# Tuning an antibody Fv against IscA

The target was the Fe-S cluster assembly iron-binding protein IscA from Clostridiaceae: MEVKMDQTTYEYVKKKGGKISIDLMIPKGCCGGSMIPNIIFNHPPEKKMFKFHKLTYEDLEIYVDKVMDFRDNMVELKLKKKMLIKDIELPTLQLL

The starting Fv, with VH and VL each numbered sequentially: VH: QVQLVQSGAEVKKPGASVKVSCKAFGYNFLIHKMHWVRQAPGQGLEWVGQISPYSGRTRYAQKFQGRVTMTRDTSISTAYMELSRLRSDDTAVYYCARTRASDDSFLESWGQGTMVTVSS VL: DIQMTQSPSSVSASVGDRVTIACQASQYINNDLNWYQQRPGKAPQLLIYAADNLESGVPSRFSGSGSGTDFTLTINSLQPEDFATYYCQQGMTDPWTFGGGTKLEIK

A model of the two together, with the target as the first chain:
Amino acid sequence: MEVKMDQTTYEYVKKKGGKISIDLMIPKGCCGGSMIPNIIFNHPPEKKMFKFHKLTYEDLEIYVDKVMDFRDNMVELKLKKKMLIKDIELPTLQLL
Amino acid sequence: QVQLVQSGAEVKKPGASVKVSCKAFGYNFLIHKMHWVRQAPGQGLEWVGQISPYSGRTRYAQKFQGRVTMTRDTSISTAYMELSRLRSDDTAVYYCARTRASDDSFLESWGQGTMVTVSS
Amino acid sequence: DIQMTQSPSSVSASVGDRVTIACQASQYINNDLNWYQQRPGKAPQLLIYAADNLESGVPSRFSGSGSGTDFTLTINSLQPEDFATYYCQQGMTDPWTFGGGTKLEIK
């Protein structure tokens, strides 16, 4: 499994500490039961580490929940600015 | 009540292909990842690869890349592993095994195994 | 690939004994270590996941410990049904890899 990102996304993750964890969550109070990506700028909690692939992009540590499927087995991270809020998107993520 | 039922034993010649099936019962086939693990006679366990039933996406051990194809038929809750260009050191019991729902971390339930013998 | 080294390769013990089985990873795997039991002629069965979590239905005499590279499976008060081969397995990096196995025999 490989990781891809542009320079802007790389610099943002590095600024946030150089570590990012990605898993799935069900939004609290949601009636649909759909899962959405959950992003934390750190390694996973140690007790949950077994659930994650540890990947490397240059000097960054990228942790991705093993259950998540990505097109072409390639994890793409993309920084997206929504008004004044920055967010990481996963363009290759395939949700159930 | 979870059960994985595999196809019967096969005897093949070197250079042939084999396709092993694994039919799932008693759970939602789409939300549990399926793995294939093999065991040569008197030997340990070797991971072959994984398939996600809902997307059909696969991951293979590098040593099998180009010779193994994992597929599924969601209408009959069945996973398949096909190994081509067989050689004598492919003789093994082949197991399917699934993980927990919404997880891909450990092999919780196993099929009974399918013996594949490759001999000239 | 991450190599998993089990020791001992075999051990003889009596009913009622305490047995420990070691598993060492060639690289850091945090707690991504699982234990399986395989009785002769049968498929493996999960015992312990994520180093120290007992799978549902597995007797409490089984326990796991360790983190990083060094892990231990402990069986307290052996029973006749515990005589089998035990495998550790890492899932942190593809390919998933298993230890060579530890055969537990009646003394």
């Amino acid at each position: 499994m490989e990781v891809k990102m542009d320079q802007t996304t790389y610099e943002y993750v590095k600024k946030k500490g150089g570590k990012i964890s990605i898993d799935l969550m069900i939004p609290k109070g949601c009636c649909g039961g759909s899962m959405i990506p959950n992003i934390i700028f750190n390694h996973p909690p140690e007790k949950k580490m077994f659930k994650f692939h540890k990947l490397t992009y240059e000097d960054l540590e990228i942790y991705v929940d093993k259950v998540m499927d990505f097109r072409d087995n390639m994890v793409e991270l993309k920084l997206k600015k929504k008004m004044l809020i920055k967010d990481i998107e996963l363009p290759t993520l395939q949700l159930l | 009540q979870v059960q994985l039922v595999q196809s019967g034993a096969e005897v093949k010649k070197p250079g042939a292909s084999v396709k092993v099936s694994c039919k799932a019962f008693g759970y939602n086939f789409l939300i549990h990842k399926m793995h294939w693990v093999r065991q040569a006679p008197g030997q340990g366990l070797e991971w072959v690869g994984q398939i996600s039933p809902y997307s059909g996406r696969t991951r293979y051990a590098q040593k099998f890349q180009g010779r193994v194809t994992m597929t599924r038929d969601t209408s009959i809750s069945t996973a398949y592993m096909e190994l081509s260009r067989l050689r004598s050191d492919d003789t093994a019991v082949y197991y399917c095994a699934r993980t927990r729902a919404s997880d891909d971390s450990f092999l919780e339930s196993w099929g009974q195994g399918t013996m594949v013998t490759v001999s000239s | 690939d991450i190599q998993m080294t089990q020791s001992p390769s075999s051990v003889s013990a009596s009913v009622g004994d305490r047995v420990t089985i070691a598993c060492q990873a060639s690289q850091y795997i945090n707690n991504d270590l699982n234990w399986y039991q395989q009785r002769p002629g049968k498929a493996p069965q999960l015992l312990i996941y994520a180093a120290d979590n007992l799978e549902s239905g597995v007797p409490s005499r089984f326990s796991g410990s360790g983190s990083g590279t060094d892990f231990t499976l402990t069986i307290n008060s052996l029973q006749p049904e515990d005589f089998a081969t035990y495998y550790c397995q890492q899932g942190m990096t593809d390919p998933w890899t298993f230890g060579g196995g530890t055969k537990l025999e009646i003394k």

However plausible they look, all structures and binding effects described here were computed, not measured.

## CDR-L1, the heavy-chain loops and the target helix

The first candidate combined VH Y54I with VL N30S and came out ahead in the prediction. In CDR-H2, isoleucine rested against target L96, as tyrosine had. In CDR-L1, serine kept asparagine's contact with M49 in the target helix and added a hydrogen bond to target E46, which also gained one from VL Y28. These hydroxyl bonds may have helped, although the two mutations were not tested separately. Both were carried forward in the new parent, the best design so far.

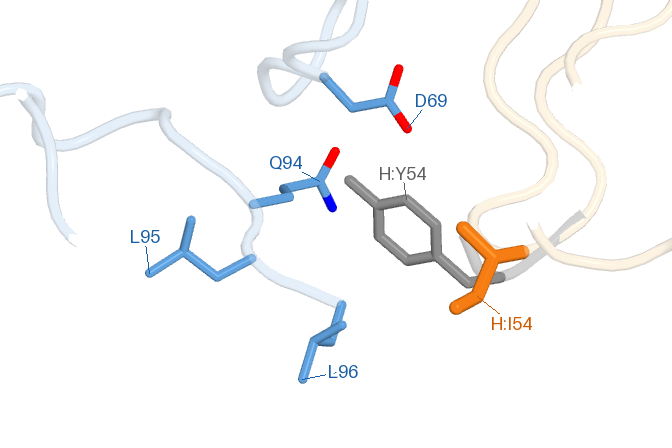
VH Y54I beside target Q94, L95 and L96, with the old side chain in gray, the new one in orange and target residues in blue. Throughout, dashed lines are the polar contacts of just the one model drawn; the text goes by what most predictions agree on, which may be fewer bonds.

With VH R59I and VH S105A, computed binding went down sharply. In the parent, VH R59 in CDR-H2 only grazed target M1, H53 and N73, while VH S105 in CDR-H3 lay against target F50 and hydrogen-bonded to its backbone. Alanine lacks serine's hydroxyl, but the candidate could not be placed reliably on the target, so the cause remained uncertain.

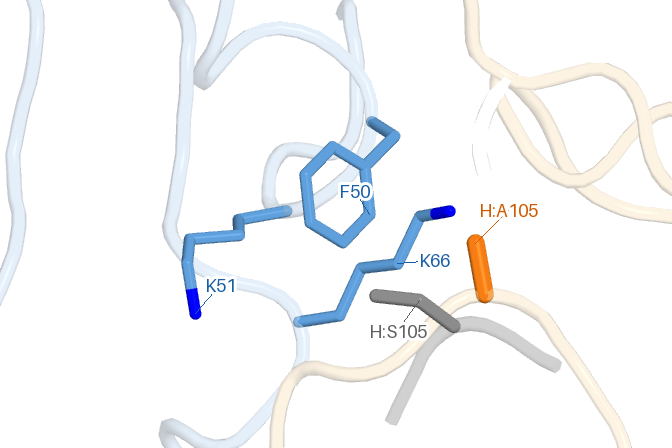
VH S105A, laid onto the parent's pose, near target F50, K51 and K66.

VH S105W alone also left the modelled interaction far weaker. No dependable binding geometry emerged. A site where a small serine sat close to the backbone of target F50 probably had too little room for an indole ring.

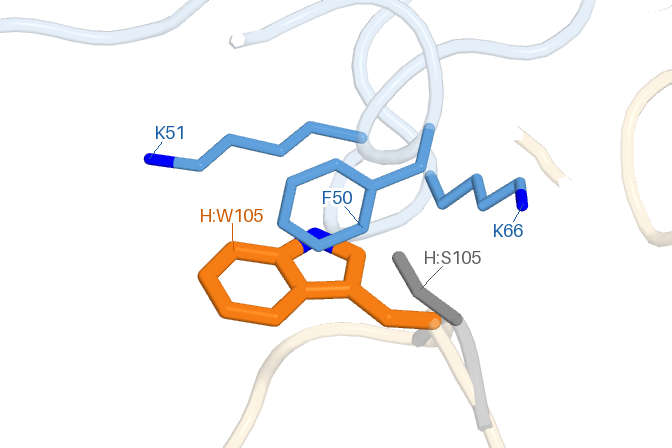
VH S105W with target F50, K51 and K66.

The pairing of VH S55N and VL S30M was expected to be a weaker binder than the parent. Asparagine in CDR-H2 preserved serine's hydrogen bond to target D69. Methionine in CDR-L1 still touched target M49, but the bonds from VL positions 30 and 28 to target E46 disappeared. The visible losses were thus on the light chain, though either mutation could have caused the decline.

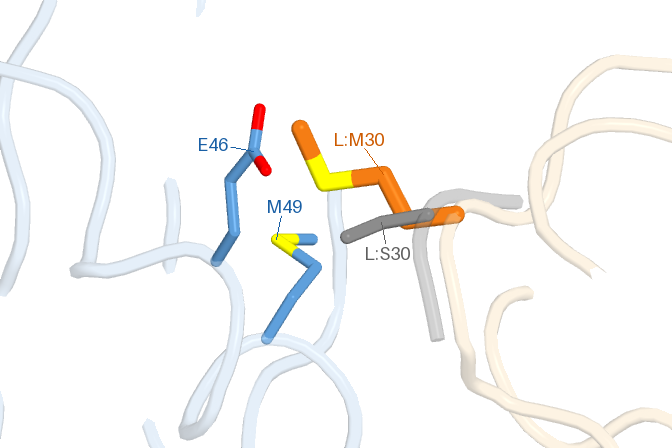
VL S30M beside target E46 and M49.

## The target's D69 loop and helix backbone

VH R57N raised computed binding and joined the parent. The long arginine in CDR-H2 had only skimmed target D69, F70, D72, N73 and Q94. Asparagine settled against target D69 and formed hydrogen bonds to the F70 backbone and to Q94. Its short amide, able both to donate and to accept hydrogen bonds, apparently suited this loop better than a flexible positive charge, despite the acidic residues nearby.

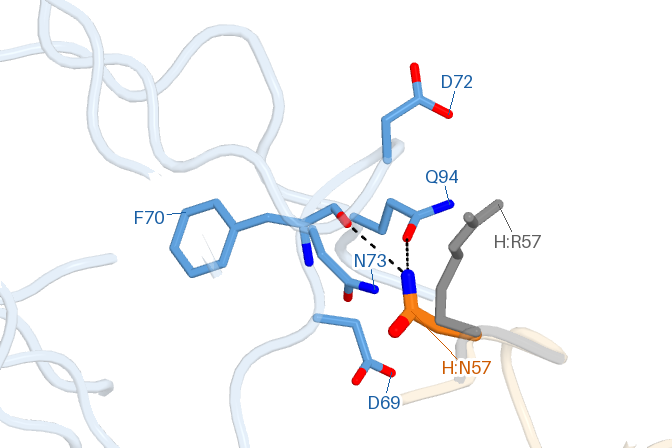
VH R57N among target D69, F70, D72, N73 and Q94.

The candidate carrying VL N31S came out behind in the prediction. This CDR-L1 asparagine had hydrogen-bonded to the backbone of target E46, K47 and F50 while leaning on F50. Serine retained only a glancing contact with F50. Both side chains are polar, but serine was probably too short to stand in for the amide.

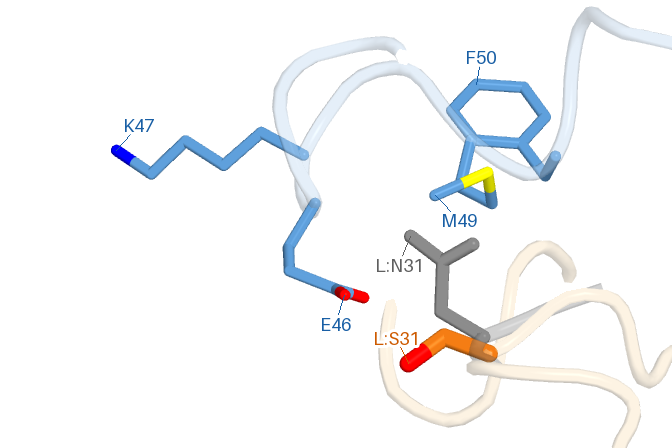
VL N31S beside target E46, K47, M49 and F50.

When VH S52A was combined with VL N31K, the modelled interaction got weaker. Alanine in CDR-H2 gave up serine's hydrogen bond to target D69, and lysine lost asparagine's bonds to the helix backbone, hardly reaching target F50. VH K33 gained a bond to the backbone of target K66. However, the salt bridge between VH D103 and target K51 vanished, as did the packing of VH N57 against target D69 and VH F106 against target F50. Each mutation removed polar contacts, so both may have contributed.

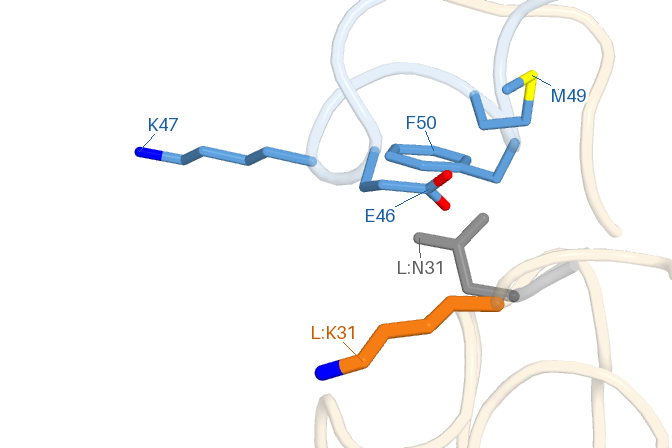
VL N31K beside target E46, K47, M49 and F50.

## Around target K66 and the C-terminal leucines

VH R59Y with VL D32M fell far behind in the prediction. In the parent, VL D32 in CDR-L1 touched target F50 and formed a salt bridge with target K66, whereas VH R59 made only marginal contact. Methionine brought greater length and no charge, and tyrosine brought a rigid ring. Without a trustworthy model of the complex, the loss could not be traced to either.

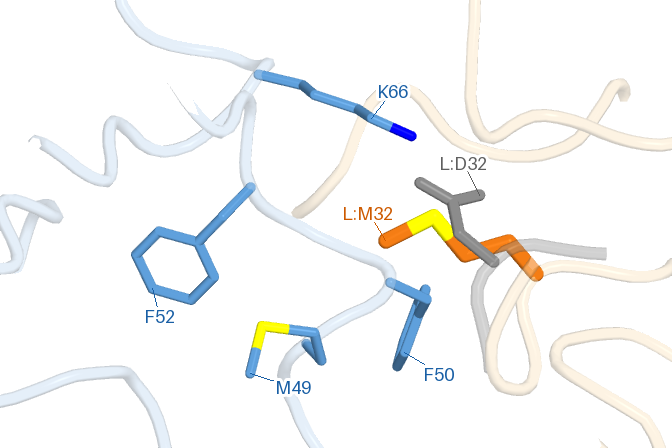
VL D32M near target M49, F50, F52 and K66.

Computed binding also dropped steeply with VH M34I and VH Q50W. Neither original residue, in CDR-H1 and CDR-H2 respectively, had touched the target consistently, and the candidate's placement was uncertain, so contacts did not explain the result. A branched isoleucine or bulky tryptophan may have disturbed the support beneath the binding loops.

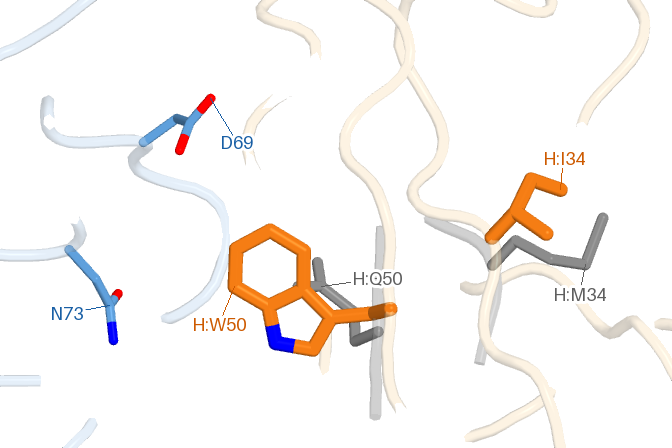
VH Q50W and VH M34I with target D69 and N73.

VH I54L together with VL D32G made the modelled interaction stronger. Leucine reached both L95 and L96 at the target's C terminus, where isoleucine had met only L96. VH L30 and VH I31 also closed against target L96, and VH S55 against target D69. Glycine, meanwhile, surrendered aspartate's salt bridge to target K66 and most of its contact with F50. VH N57 lost its packing against target D69 and its bond to Q94, and the salt bridge from VH D103 to target K51 opened.

Better burial of the terminal leucines may have outweighed these losses, since exposed salt bridges compete with water and often contribute little. Glycine may also have given the Fv room to settle. Neither mutation could be credited alone, and both entered the parent.

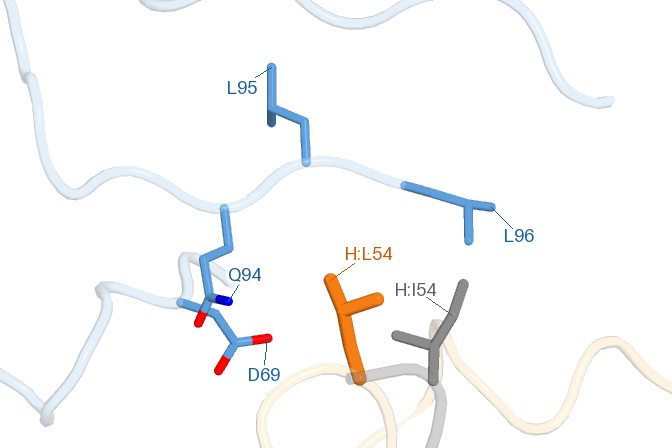
VH I54L beside target Q94, L95 and L96.

## The rim from target E46 to K51

VL Y28R left computed binding about the same, and the parent was retained. Tyrosine in CDR-L1 had hydrogen-bonded to target E46, while arginine merely brushed it. Opposite charges did not produce a salt bridge here, and the tyrosine's bond appeared dispensable.

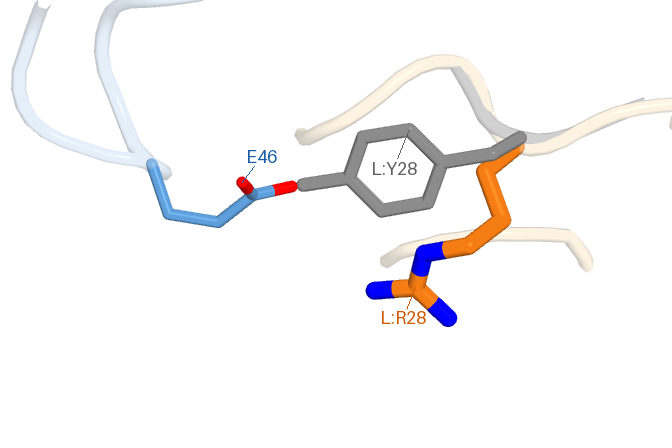
VL Y28R beside target E46.

The candidate with VH D103Q and VL S30L was expected to be a much weaker binder. In CDR-H3, aspartate had rested against target K51, but glutamine met F50 instead. Leucine touched target M49 in place of serine's contact with F50 and bond to the E46 backbone, and VL Y28 lost its bond to target E46. Removing a negative charge beside K51 may have been costly, though the simultaneous change in CDR-L1 prevented a firm assignment.

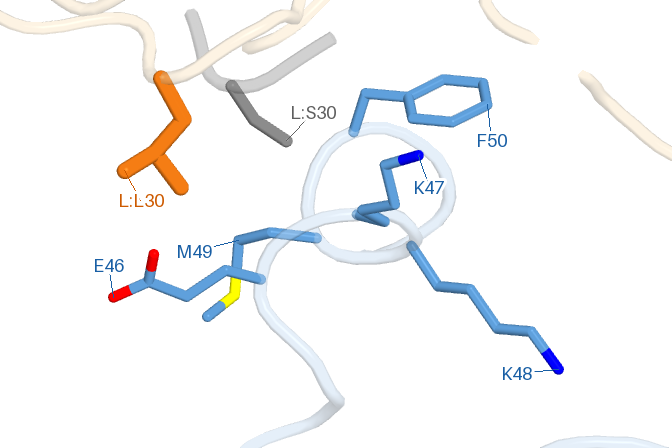
VL S30L along the target helix from E46 to F50.

VL M92Y came out level in the prediction and was not kept. Like methionine, the CDR-L3 tyrosine lay against target F50 and bonded through its backbone to target K66. It added contact with target M49, while VH D103 lost contact with K51. The position seemed tolerant of either large side chain, perhaps because its hydrogen bond came from the main chain.

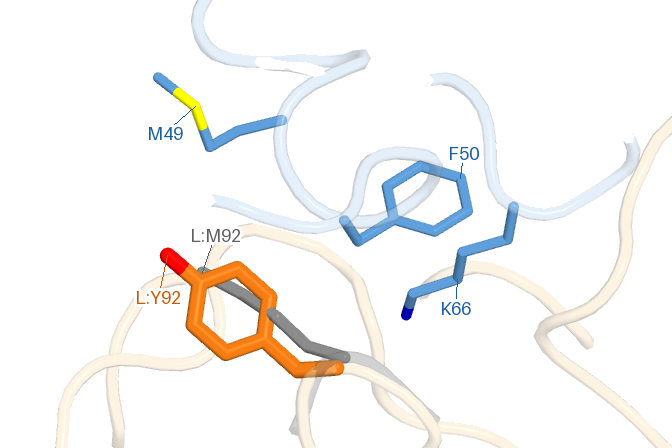
VL M92Y with target M49, F50 and K66.

With VH S55A and VL S30Y, the modelled interaction was essentially unchanged, and the parent stayed. Alanine remained against target D69 without serine's hydrogen bond. Tyrosine lay across target E46 and M49, replacing serine's contact with F50 and bond to the E46 backbone. VL Y28 lost its bond to target E46, while VL N31 gained one to the K47 backbone. The lost bonds were therefore not essential in this setting, possibly because the new contacts compensated.

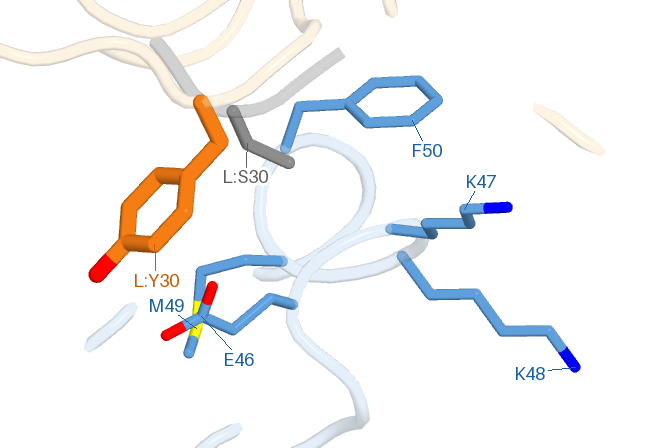
VL S30Y along the target helix from E46 to F50.

## CDR-H3 and the surrounding loops

VH R100L plus VL G32T sent computed binding far down. Arginine in CDR-H3 had lightly touched target V67, and leucine made no lasting contact. Threonine pressed against target F50, which glycine had scarcely reached. Hydrogen bonds returned from VH N57 to target Q94 and from VH S105 to the F50 backbone, as did the salt bridge from VH D103 to K51. Yet packing was lost between VH L30 and target L96, VH K33 and V67, and VH N57 and N73. Whichever mutation drove the shift, the added polar bonds seemed a poor exchange for that close fit.

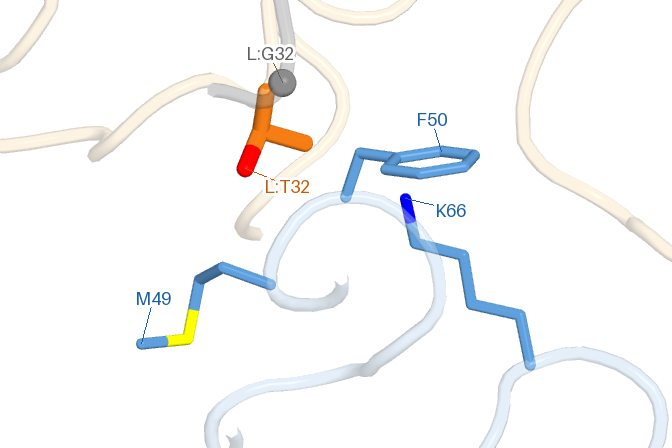
VL G32T near target M49, F50 and K66, with the parent laid onto the new pose.

VH D103W came out far behind in the prediction. Aspartate had sat against target K51, and with tryptophan no reliable complex was obtained. A large, uncharged ring plausibly fitted badly where a small acid had neighbored a lysine.

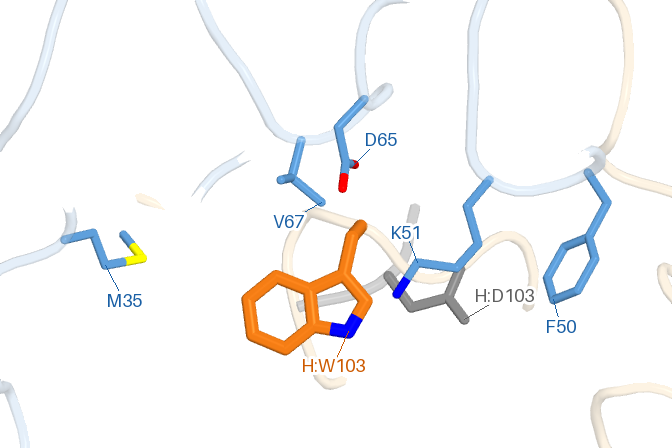
VH D103W, laid onto the parent's pose, near target M35, F50, K51, D65 and V67.

Combining VH S55F with VH D103E weakened the modelled interaction. Phenylalanine spread across target D69, F70, R71 and Q94 but could not keep serine's bond to D69. Glutamate preserved the contact with target K51 and added a salt bridge. Elsewhere, VH L30 left target L96, and the backbone of VH S102 lost its bond to K51. One or both larger side chains may have gained local contacts by displacing their neighbors.

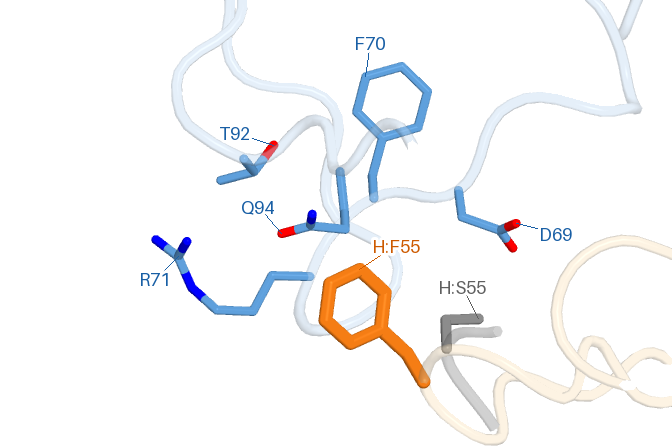
VH S55F among target D69, F70, R71, T92 and Q94.

## The whole interface

The best design was the candidate that added VH I54L and VL D32G. Relative to the starting Fv, it carried VH Y54L, VH R57N, VL N30S and VL D32G. It was expected to be a much stronger binder than the start, and its interface was modelled with confidence.

Its sequence: VH: QVQLVQSGAEVKKPGASVKVSCKAFGYNFLIHKMHWVRQAPGQGLEWVGQISPLSGNTRYAQKFQGRVTMTRDTSISTAYMELSRLRSDDTAVYYCARTRASDDSFLESWGQGTMVTVSS VL: DIQMTQSPSSVSASVGDRVTIACQASQYISNGLNWYQQRPGKAPQLLIYAADNLESGVPSRFSGSGSGTDFTLTINSLQPEDFATYYCQQGMTDPWTFGGGTKLEIK

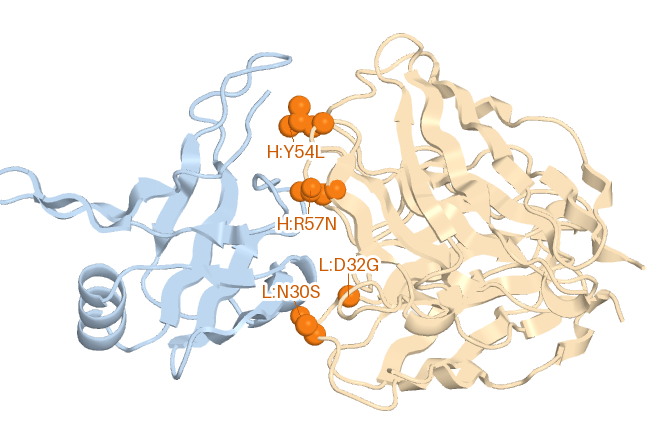
The whole final complex, with the target in pale blue, the binder in pale orange and side chains that differ from the start as orange spheres.

The predictions favored aliphatic side chains around the target's terminal leucines, supplied by VH L30, I31 and L54. At the target's D69 loop, the favored design paired a positive VH K33 with small polar residues at VH S52, S55 and N57. Along the helix, VH S105 and VL S30, N31, A50 and M92 surrounded target F50, with asparagine preferred at VL 31. A compact, acidic VH D103 lay beside target K51, while VH D104 and the backbones of VL G91 and M92 held target K66 without a salt bridge from VL 32.

VL 28 and VL 92 each tolerated another large side chain without predicted gain. The predictions argued against tryptophan at VH 103 or VH 105 and against shortening VL N31. Less certainly, because the mutations came in pairs, they disfavored replacing VH R59 or R100, adding bulk at VH 50 or VH 55, and placing methionine or leucine at VL 30, or methionine or threonine at VL 32. Overall, they favored a close hydrophobic fit at the target's C terminus and compact polar side chains along its loop and helix over extra salt bridges.